Client: Which surface of the target does this antibody Fv cover? The target is a helix-turn-helix protein from Akkermansia glycaniphila: MEQKRIGLNIIGENLRRIRKSKKWTQTALIAHCQIMGWQLSRESLAKVETGLRRVNDAEVCLFAKVLRCPIDALMEGADEFLLAVARHGPDVS

The starting design is: VH: QVQLQQSGPELEKPGASVKISCKASGYTFTSHGINWVKQSHGKSLEWIGLIQPFNGNPSYNQKFRGKATLTVDKSSSTAYMDLLSLTSEDSAVYFCARLSIDDLSADYWGSGTPVTVSS VL: DIELTQSPAIMSASPGEKVTMTCSASSSVNYVHWYQQKSGTSPKRWIYDNSKLASGVPGRFSGSGSGNSYSLTISSVEAEDDATYYCQQLHDTTFTFGSGTKVEIK

This is the structural model for those sequences.
């Protein structure tokens, strides 16, 4: 039985859902990011959406602006994953 | 409030170049991109390109690659557009316009810089 | 490339009339912005994100639409509305302007 993989961000599933609700491809979202001045690659966006890349607070704000959604929409349903995703004190490698 | 003050009219001969300025005030210059737009007499608006002042990176409409060069000077809050190898087809009014980071519209416009290229 | 076709190209109206102009995209888009340009002046942002009025825009203006078709409506035109109205969109990495609708008030 495979163990569930712990994601590196809490927004990726909601980001994908909201993007698809607007009928945007990943390329379309990237075009908006690049025009805004955020040089996000399609590969990086794919990793964000699948939880394979961390997202900082500025990036959350930029995604919300691009998608014209409240930040809370990106955070929806994430409460149970917060401690698993958050980095803790002095790191162990 | 937000203002984009453009340089005055230009009269040039074919083959020359011209540099148009757009000085921004009333907001943090590095927070918003600057669009450049061409309007030939009696014609619609054409997007030339966009520059991001925080890092100086331009993006161009392919039609204007090699014709227009976009730069910024952060210390003077000024965006510039150079038009190269002028022809009569370059005669137009050129506008700068601020990019809204919230909706990507052109939310504030400069007054326009007329460029006339005479033979 | 997405093309924006505006119609009509020119229209006349008397004060108090309702006017509607359209902006048709060659492919589906999500957001359209509108600009008003009076003769001899620079454009002004008028309507953004399909239906939101820019600051200072009179309430007689409204925007609507989705997909391929967008509209700007003036419920009761006034003399000051004599202008050309341009739609604009972003899809891909470029901005595209429509051809414009010139509104002439008699």
């Amino acid at each position: 039985m495979e163990q569930k993989r712990i994601g590196l961000n809490i927004i990726g599933e909601n980001l994908r859902r909201i993007r698809k609700s607007k009928k945007w491809t990943q390329t379309a979202l990237i075009a908006h990011c690049q025009i805004m001045g955020w040089q996000l690659s399609r590969e990086s966006l794919a990793k964000v959406e699948t939880g394979l890349r961390r997202v900082n607070d500025a990036e959350v704000c930029l995604f919300a602006k691009v998608l014209r959604c409240p930040i809370d929409a990106l955070m929806e349903g994430a409460d149970e994953f917060l401690l698993a995703v958050a980095r803790h004190g002095p790191d162990v490698s | 409030q937000v203002q984009l003050q453009q340089s005055g009219p230009e009269l040039e001969k074919p083959g020359a170049s011209v540099k148009i300025s757009c000085k921004a005030s009333g907001y943090t210059f590095t927070s918003h991109g600057i669009n450049w737009v061409k309007q030939s007499h009696g014609k619609s608006l054409e997007w030339i390109g966009l520059i991001q002042p925080f890092n100086g990176n331009p993006s161009y409409n392919q039609k204007f690659r090699g014709k227009a060069t976009l730069t910024v000077d952060k210390s003077s809050s000024t965006a510039y557009m150079d038009l190269l190898s002028l022809t009569s087809e370059d005669s137009a009014v050129y506008f700068c316009a601020r990019l809204s980071i919230d909706d990507l519209s052109a939310d504030y416009w400069g007054s326009g810089t007329p460029v006339t290229v005479s033979s | 490339d997405i093309e924006l076709t505006q119609s009509p190209a020119i229209m006349s109206a008397s004060p108090g009339e309702k006017v509607t102009m359209t902006c048709s995209a060659s492919s589906s888009v999500n957001y359209v912005h509108w600009y008003q340009q009076k003769s001899g002046t620079s454009p002004k942002r008028w309507i953004y994100d399909n239906s939101k009025l820019a600051s200072g825009v009179p309430g007689r203006f409204s925007g609507s639409g989705s997909g391929n078709s967008y509209s700007l409506t003036i419920s009761s035109v006034e003399a000051e509305d004599d202008a050309t109205y341009y739609c604009q969109q972003l899809h891909d990495t470029t901005f595209t302007f429509g051809s414009g609708t010139k509104v002439e008030i008699k």

Consultant: It covers a largely hydrophobic helical patch at target A31, H32, I35 and M36, the adjoining G37, and nearby K22, W24, K65 and R68. I mark binder residues as heavy or light; all others are the target's. Numbering runs sequentially along each chain, without an antibody scheme. The structures and binding changes are all computed, and none is confirmed by measurement.

Client: Will heavy Q52N, in CDR-H2, let the binder engage the target more strongly?

Consultant: No, it is predicted to bind far less strongly. The glutamine hydrogen-bonds to the I35 backbone and rests against G37. Asparagine is a carbon shorter and may not reach, though there is no reliable model of this complex to show it.

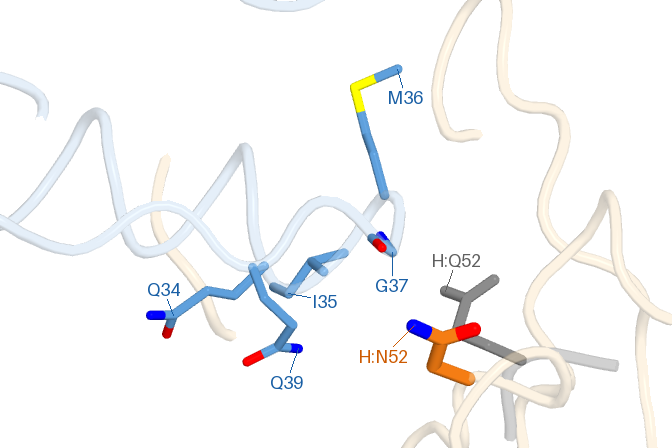
Heavy Q52N near target I35 and G37, with the old side chain gray, the new one orange and target residues blue. Here and below, any dashes link polar atoms that lie close in one sampled model; the text counts only contacts that most of the models share.

Client: Is heavy D102N, in CDR-H3, deleterious to binding?

Consultant: No, it is predicted to be advantageous. A salt bridge with K65 becomes a hydrogen bond. The neutral amide may cost less to take out of water while still pairing with the lysine. This design becomes the parent, the best so far, on which further steps are built and judged.

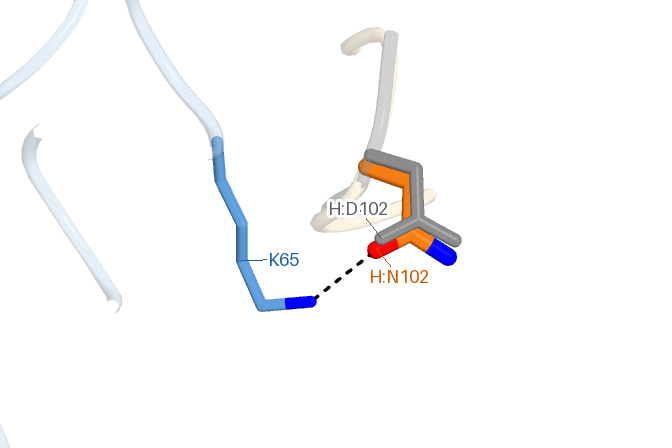
Heavy D102N beside target K65.

Client: Should heavy L104F, also in CDR-H3, go into the affinity-maturation round?

Consultant: No, it seems to undermine predicted binding severely. In the parent, the leucine lies against H32, I35 and M36. A rigid ring may fit that spot poorly, but the variant's placement is too uncertain to tell.

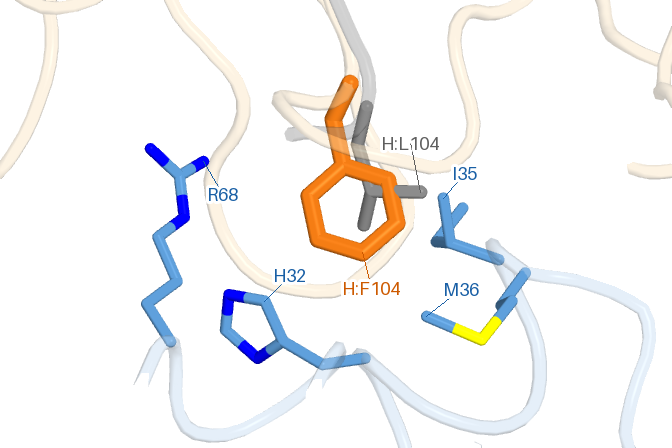
Heavy L104F with target H32, I35, M36 and R68.

Client: Imagine the parent with only light D92G added, in CDR-L3. How would its affinity compare?

Consultant: Much lower affinity is expected. The aspartate only grazes A31 and I35, and the variant has no dependable bound structure, so contacts don't explain the loss. Glycine may loosen the loop.

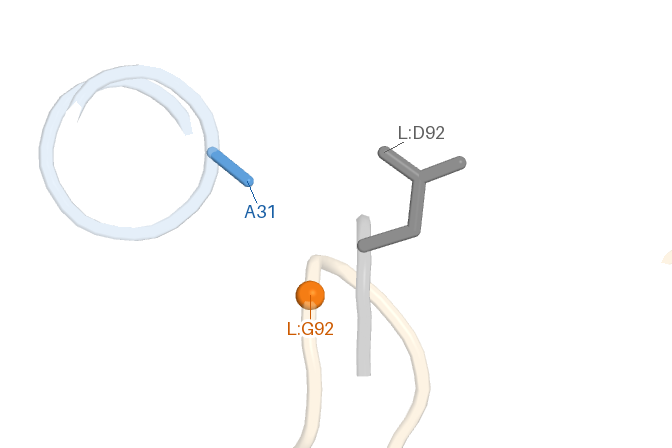
Light D92G near target A31.

Client: If the parent, now carrying heavy D102N, acquires heavy Q52N, which way would binding move?

Consultant: Sharply downward, the prediction says. Glutamine still bonds to the I35 backbone and touches G37 in this parent, and asparagine again yields no trustworthy complex. Insufficient reach remains a plausible cause.

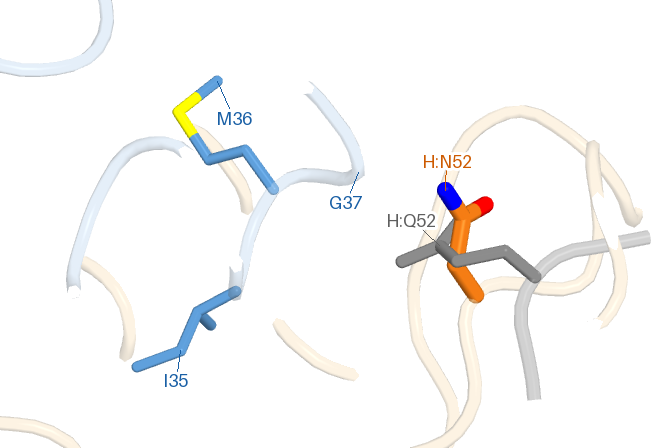
Heavy Q52N with target I35, M36 and G37.

Client: Does the binder bind better with heavy Q52Y?

Consultant: No, modelled binding is far worse. No convincing arrangement emerges, so I can only infer that a bulky ring beside G37 cannot reproduce glutamine's bond to the I35 backbone.

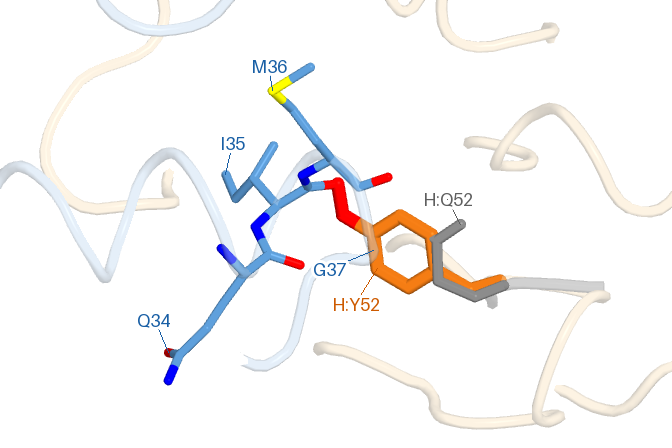
Heavy Q52Y near target Q34, I35, M36 and G37.

Client: Will heavy L104R let it engage the target more strongly?

Consultant: No, less strongly, as computed. Arginine leaves H32, I35 and M36, hydrogen-bonds to the K65 and V66 backbone, and lies against V66 and R68. Heavy Q52 gains contact with M36, but light Y31 loses its K22 bond and light F95 loses I35. Lost hydrophobic packing and a positive charge beside R68 probably outweigh the new bonds.

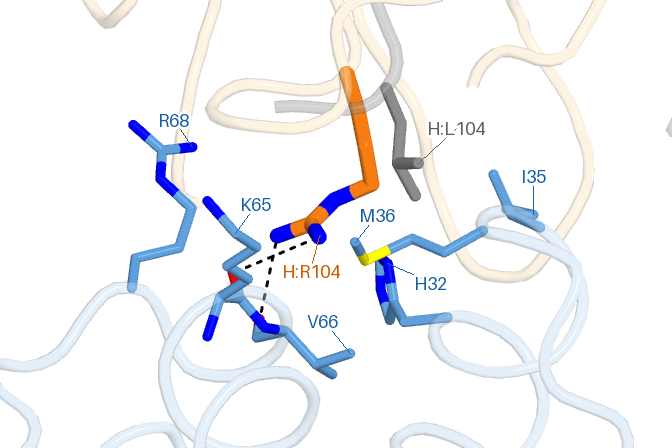
Heavy L104R with target H32, M36, K65, V66 and R68.

Client: Is heavy A106F, in CDR-H3, deleterious?

Consultant: No, it is predicted to be highly advantageous, and it joins heavy D102N in the parent. Neither side chain touches the target consistently. Elsewhere, light N30 gains a bond to the K22 backbone and light D49 settles against R68, while heavy L104 loses I35. The benefit looks indirect, perhaps from the ring bracing CDR-H3 or the pairing of the chains.

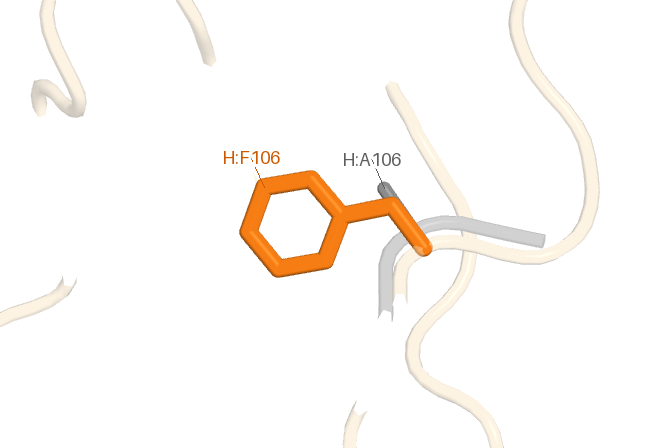
Heavy A106F, with no target residue close enough to draw.

Client: Should heavy L104P go into the maturation round?

Consultant: No, it seems to undermine modelled binding badly. Proline touches R68 in place of H32 and M36. The parent's hydrogen bonds from heavy Q52 to the M36 backbone and from the heavy D103 backbone to R68 also vanish. Proline's constrained backbone may reshape the loop.

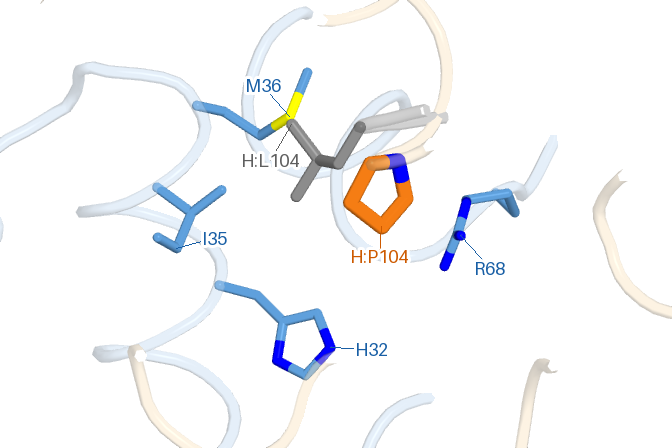
Heavy L104P with target H32, M36 and R68.

Client: Imagine a version differing from the parent only by light L90W, in CDR-L3. How would it compare?

Consultant: Its predicted affinity is lower. Tryptophan keeps leucine's contacts with H32 and I35, and heavy L104 gains I35. However, heavy Q52 loses its M36 backbone bond, and light N30 its bonds to K22 and W24. The larger ring may nudge the partners out of alignment.

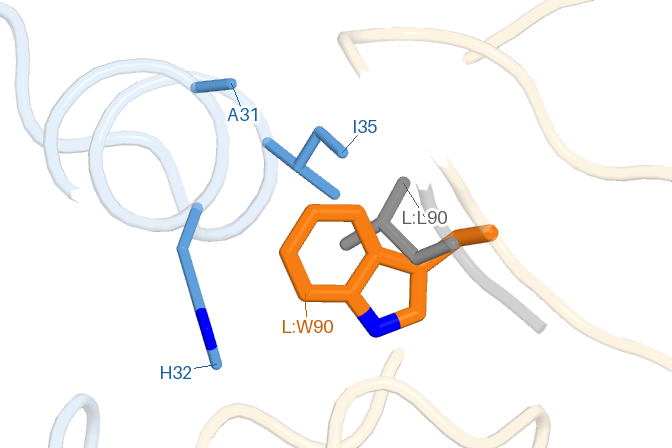
Light L90W beside target A31, H32 and I35.

Client: If the parent acquires heavy L99M, in CDR-H3, where would binding move?

Consultant: Downward, by the prediction. Both side chains touch I35, but heavy L104 loses contact with H32. Branched leucine may support this hydrophobic cluster better than flexible methionine.

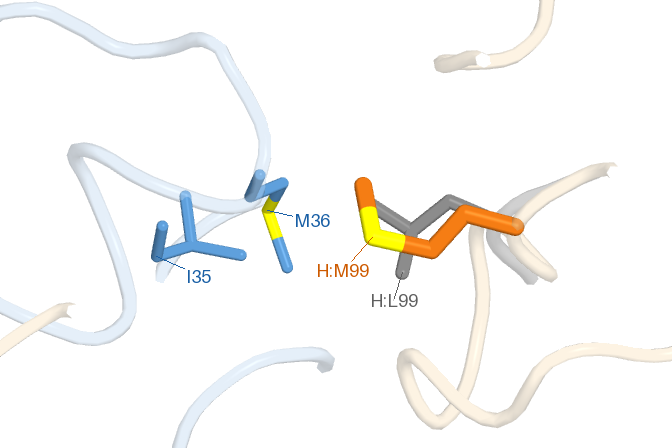
Heavy L99M near target I35 and M36.

Client: Does it bind better with heavy Q52I?

Consultant: No, it is expected to bind far worse. Isoleucine still meets G37, but its side chain cannot hydrogen-bond to the I35 and M36 backbone, which is probably the main cost. Heavy L104 also loses H32, and light Y31 loses W24.

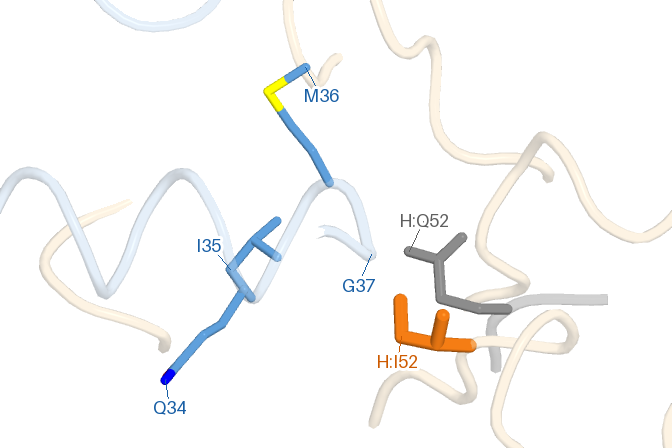
Heavy Q52I with target I35, M36 and G37.

Client: Will heavy Q52L let it engage more strongly?

Consultant: No, far less strongly in the model. The G37 contact again survives without the backbone bonds, while light N30 loses its K22 bond and light Y31 its W24 contact. Similar bulk apparently cannot stand in for the amide.

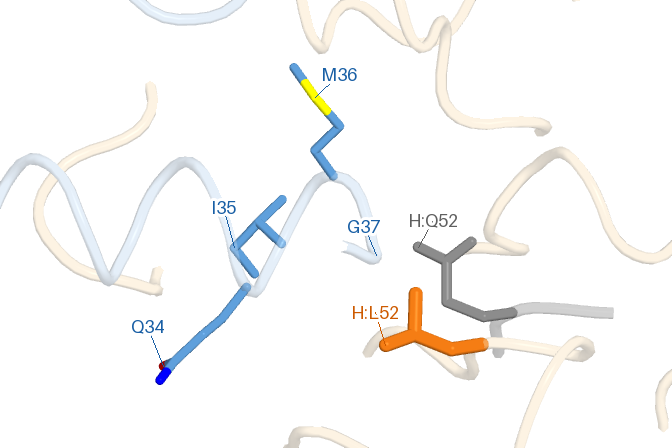
Heavy Q52L with target I35, M36 and G37.

Client: Is light L90H deleterious?

Consultant: Yes, it is computed to be deleterious. Histidine gives up I35 and only brushes H32. Heavy L104 picks up I35, but light Y31 loses its K22 bond and light D49 its packing against R68. A polar ring seems ill suited to this hydrophobic spot.

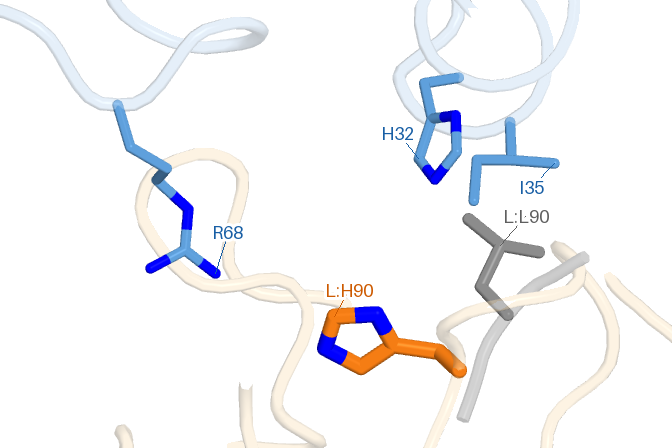
Light L90H with target H32, I35 and R68.

Client: Should light T93A, in CDR-L3, go into the maturation round?

Consultant: No, this replacement seems to weaken predicted binding. Threonine touches A31 and I35, whereas alanine reaches only I35. Leaving A31 uncovered is the likely cost.

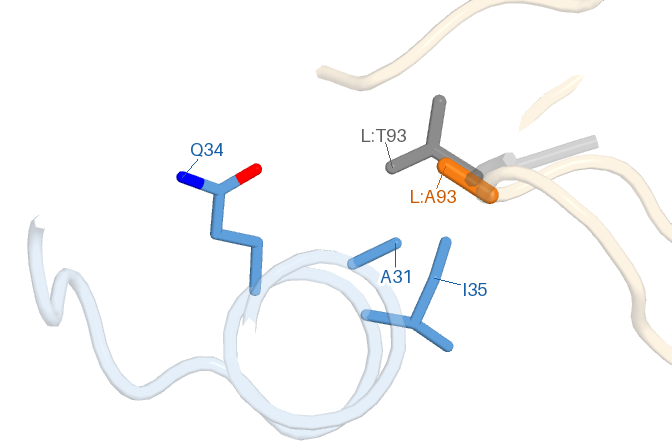
Light T93A near target A31, Q34 and I35.

Client: Imagine the parent with only light N30S added, in CDR-L1. How would its affinity compare?

Consultant: Predicted affinity is roughly unchanged, and the parent stays. Serine still hydrogen-bonds to W24 and rests against it, but drops the K22 backbone bond, which suggests that bond is dispensable.

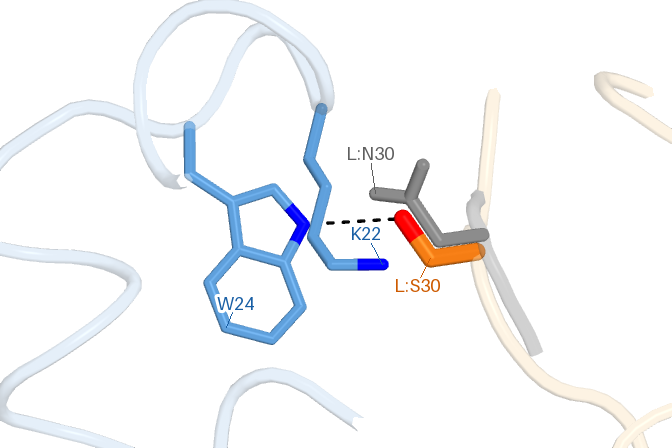
Light N30S beside target K22 and W24.

Client: If the parent acquires light L90V, which way would binding move?

Consultant: Downward, according to the model. Valine holds I35 but loses H32. Heavy L104 gains I35, while the backbone bonds from heavy Q52 to M36 and light N30 to K22 disappear. Valine is probably too short to fill leucine's space.

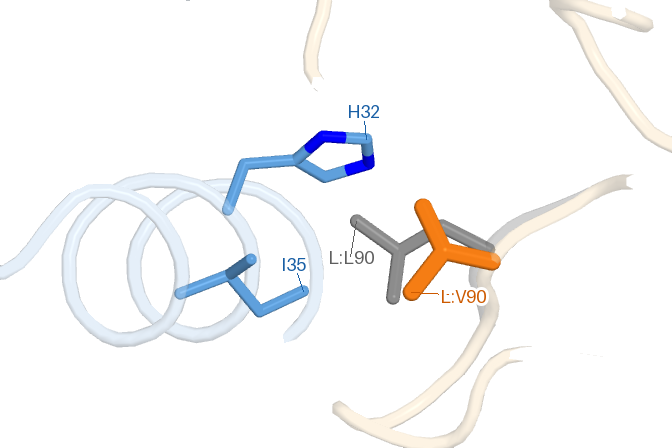
Light L90V beside target H32 and I35.

Client: Does the binder bind better with heavy Q52K?

Consultant: No, predicted binding is far worse. Lysine touches G37 but makes no bond to the I35 or M36 backbone. Length and polarity seem insufficient without glutamine's particular geometry.

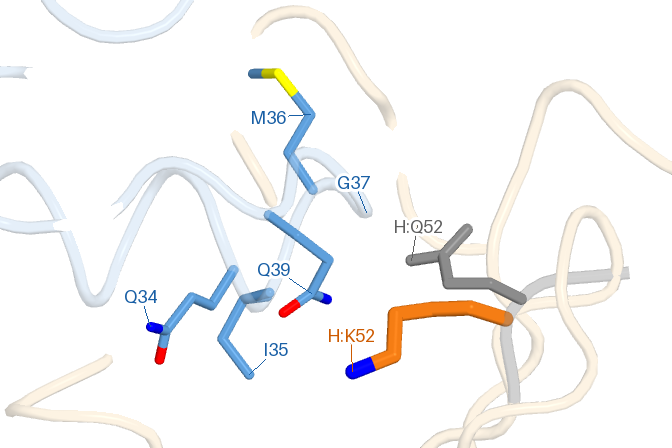
Heavy Q52K near target I35, M36, G37 and Q39.

Client: Which design is best overall?

Consultant: The one carrying heavy D102N and heavy A106F. It is predicted to bind far better than the start, with moderate confidence in its modelled interface.

Its sequence is: VH: QVQLQQSGPELEKPGASVKISCKASGYTFTSHGINWVKQSHGKSLEWIGLIQPFNGNPSYNQKFRGKATLTVDKSSSTAYMDLLSLTSEDSAVYFCARLSINDLSFDYWGSGTPVTVSS VL: DIELTQSPAIMSASPGEKVTMTCSASSSVNYVHWYQQKSGTSPKRWIYDNSKLASGVPGRFSGSGSGNSYSLTISSVEAEDDATYYCQQLHDTTFTFGSGTKVEIK

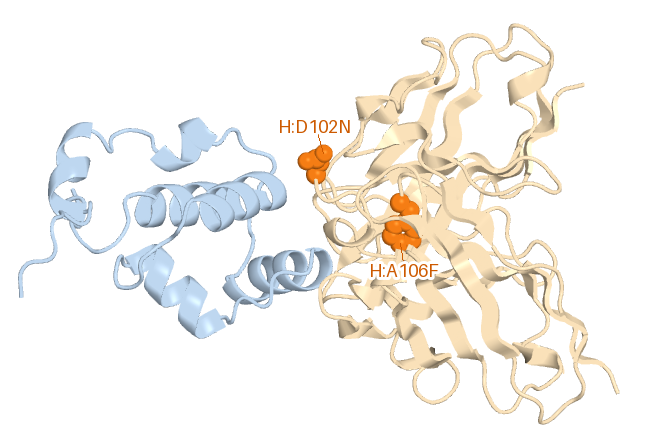
The whole final complex, target pale blue and binder pale orange, with heavy D102N and heavy A106F as orange spheres.

Client: What does this target want from a binder?

Consultant: The predictions favor close-fitting, mostly hydrophobic cover over A31, H32, I35 and M36. That means leucine at heavy 99, heavy 104 and light 90, and threonine at light 93, alongside the untested heavy L50 and light F95. They strongly favor glutamine at heavy 52 to bond with the target backbone.

Around that core, they prefer neutral asparagine at heavy 102 opposite K65, and phenylalanine at heavy 106 behind the contact surface. Light 30 accepts asparagine or serine against W24. Light Y31, light D49 and the heavy D103 backbone engage R68, though no step varies them.

The predictions argue against replacing heavy Q52, changing the size, shape or polarity of the tested leucines, trimming light T93 to alanine, or putting glycine at light 92.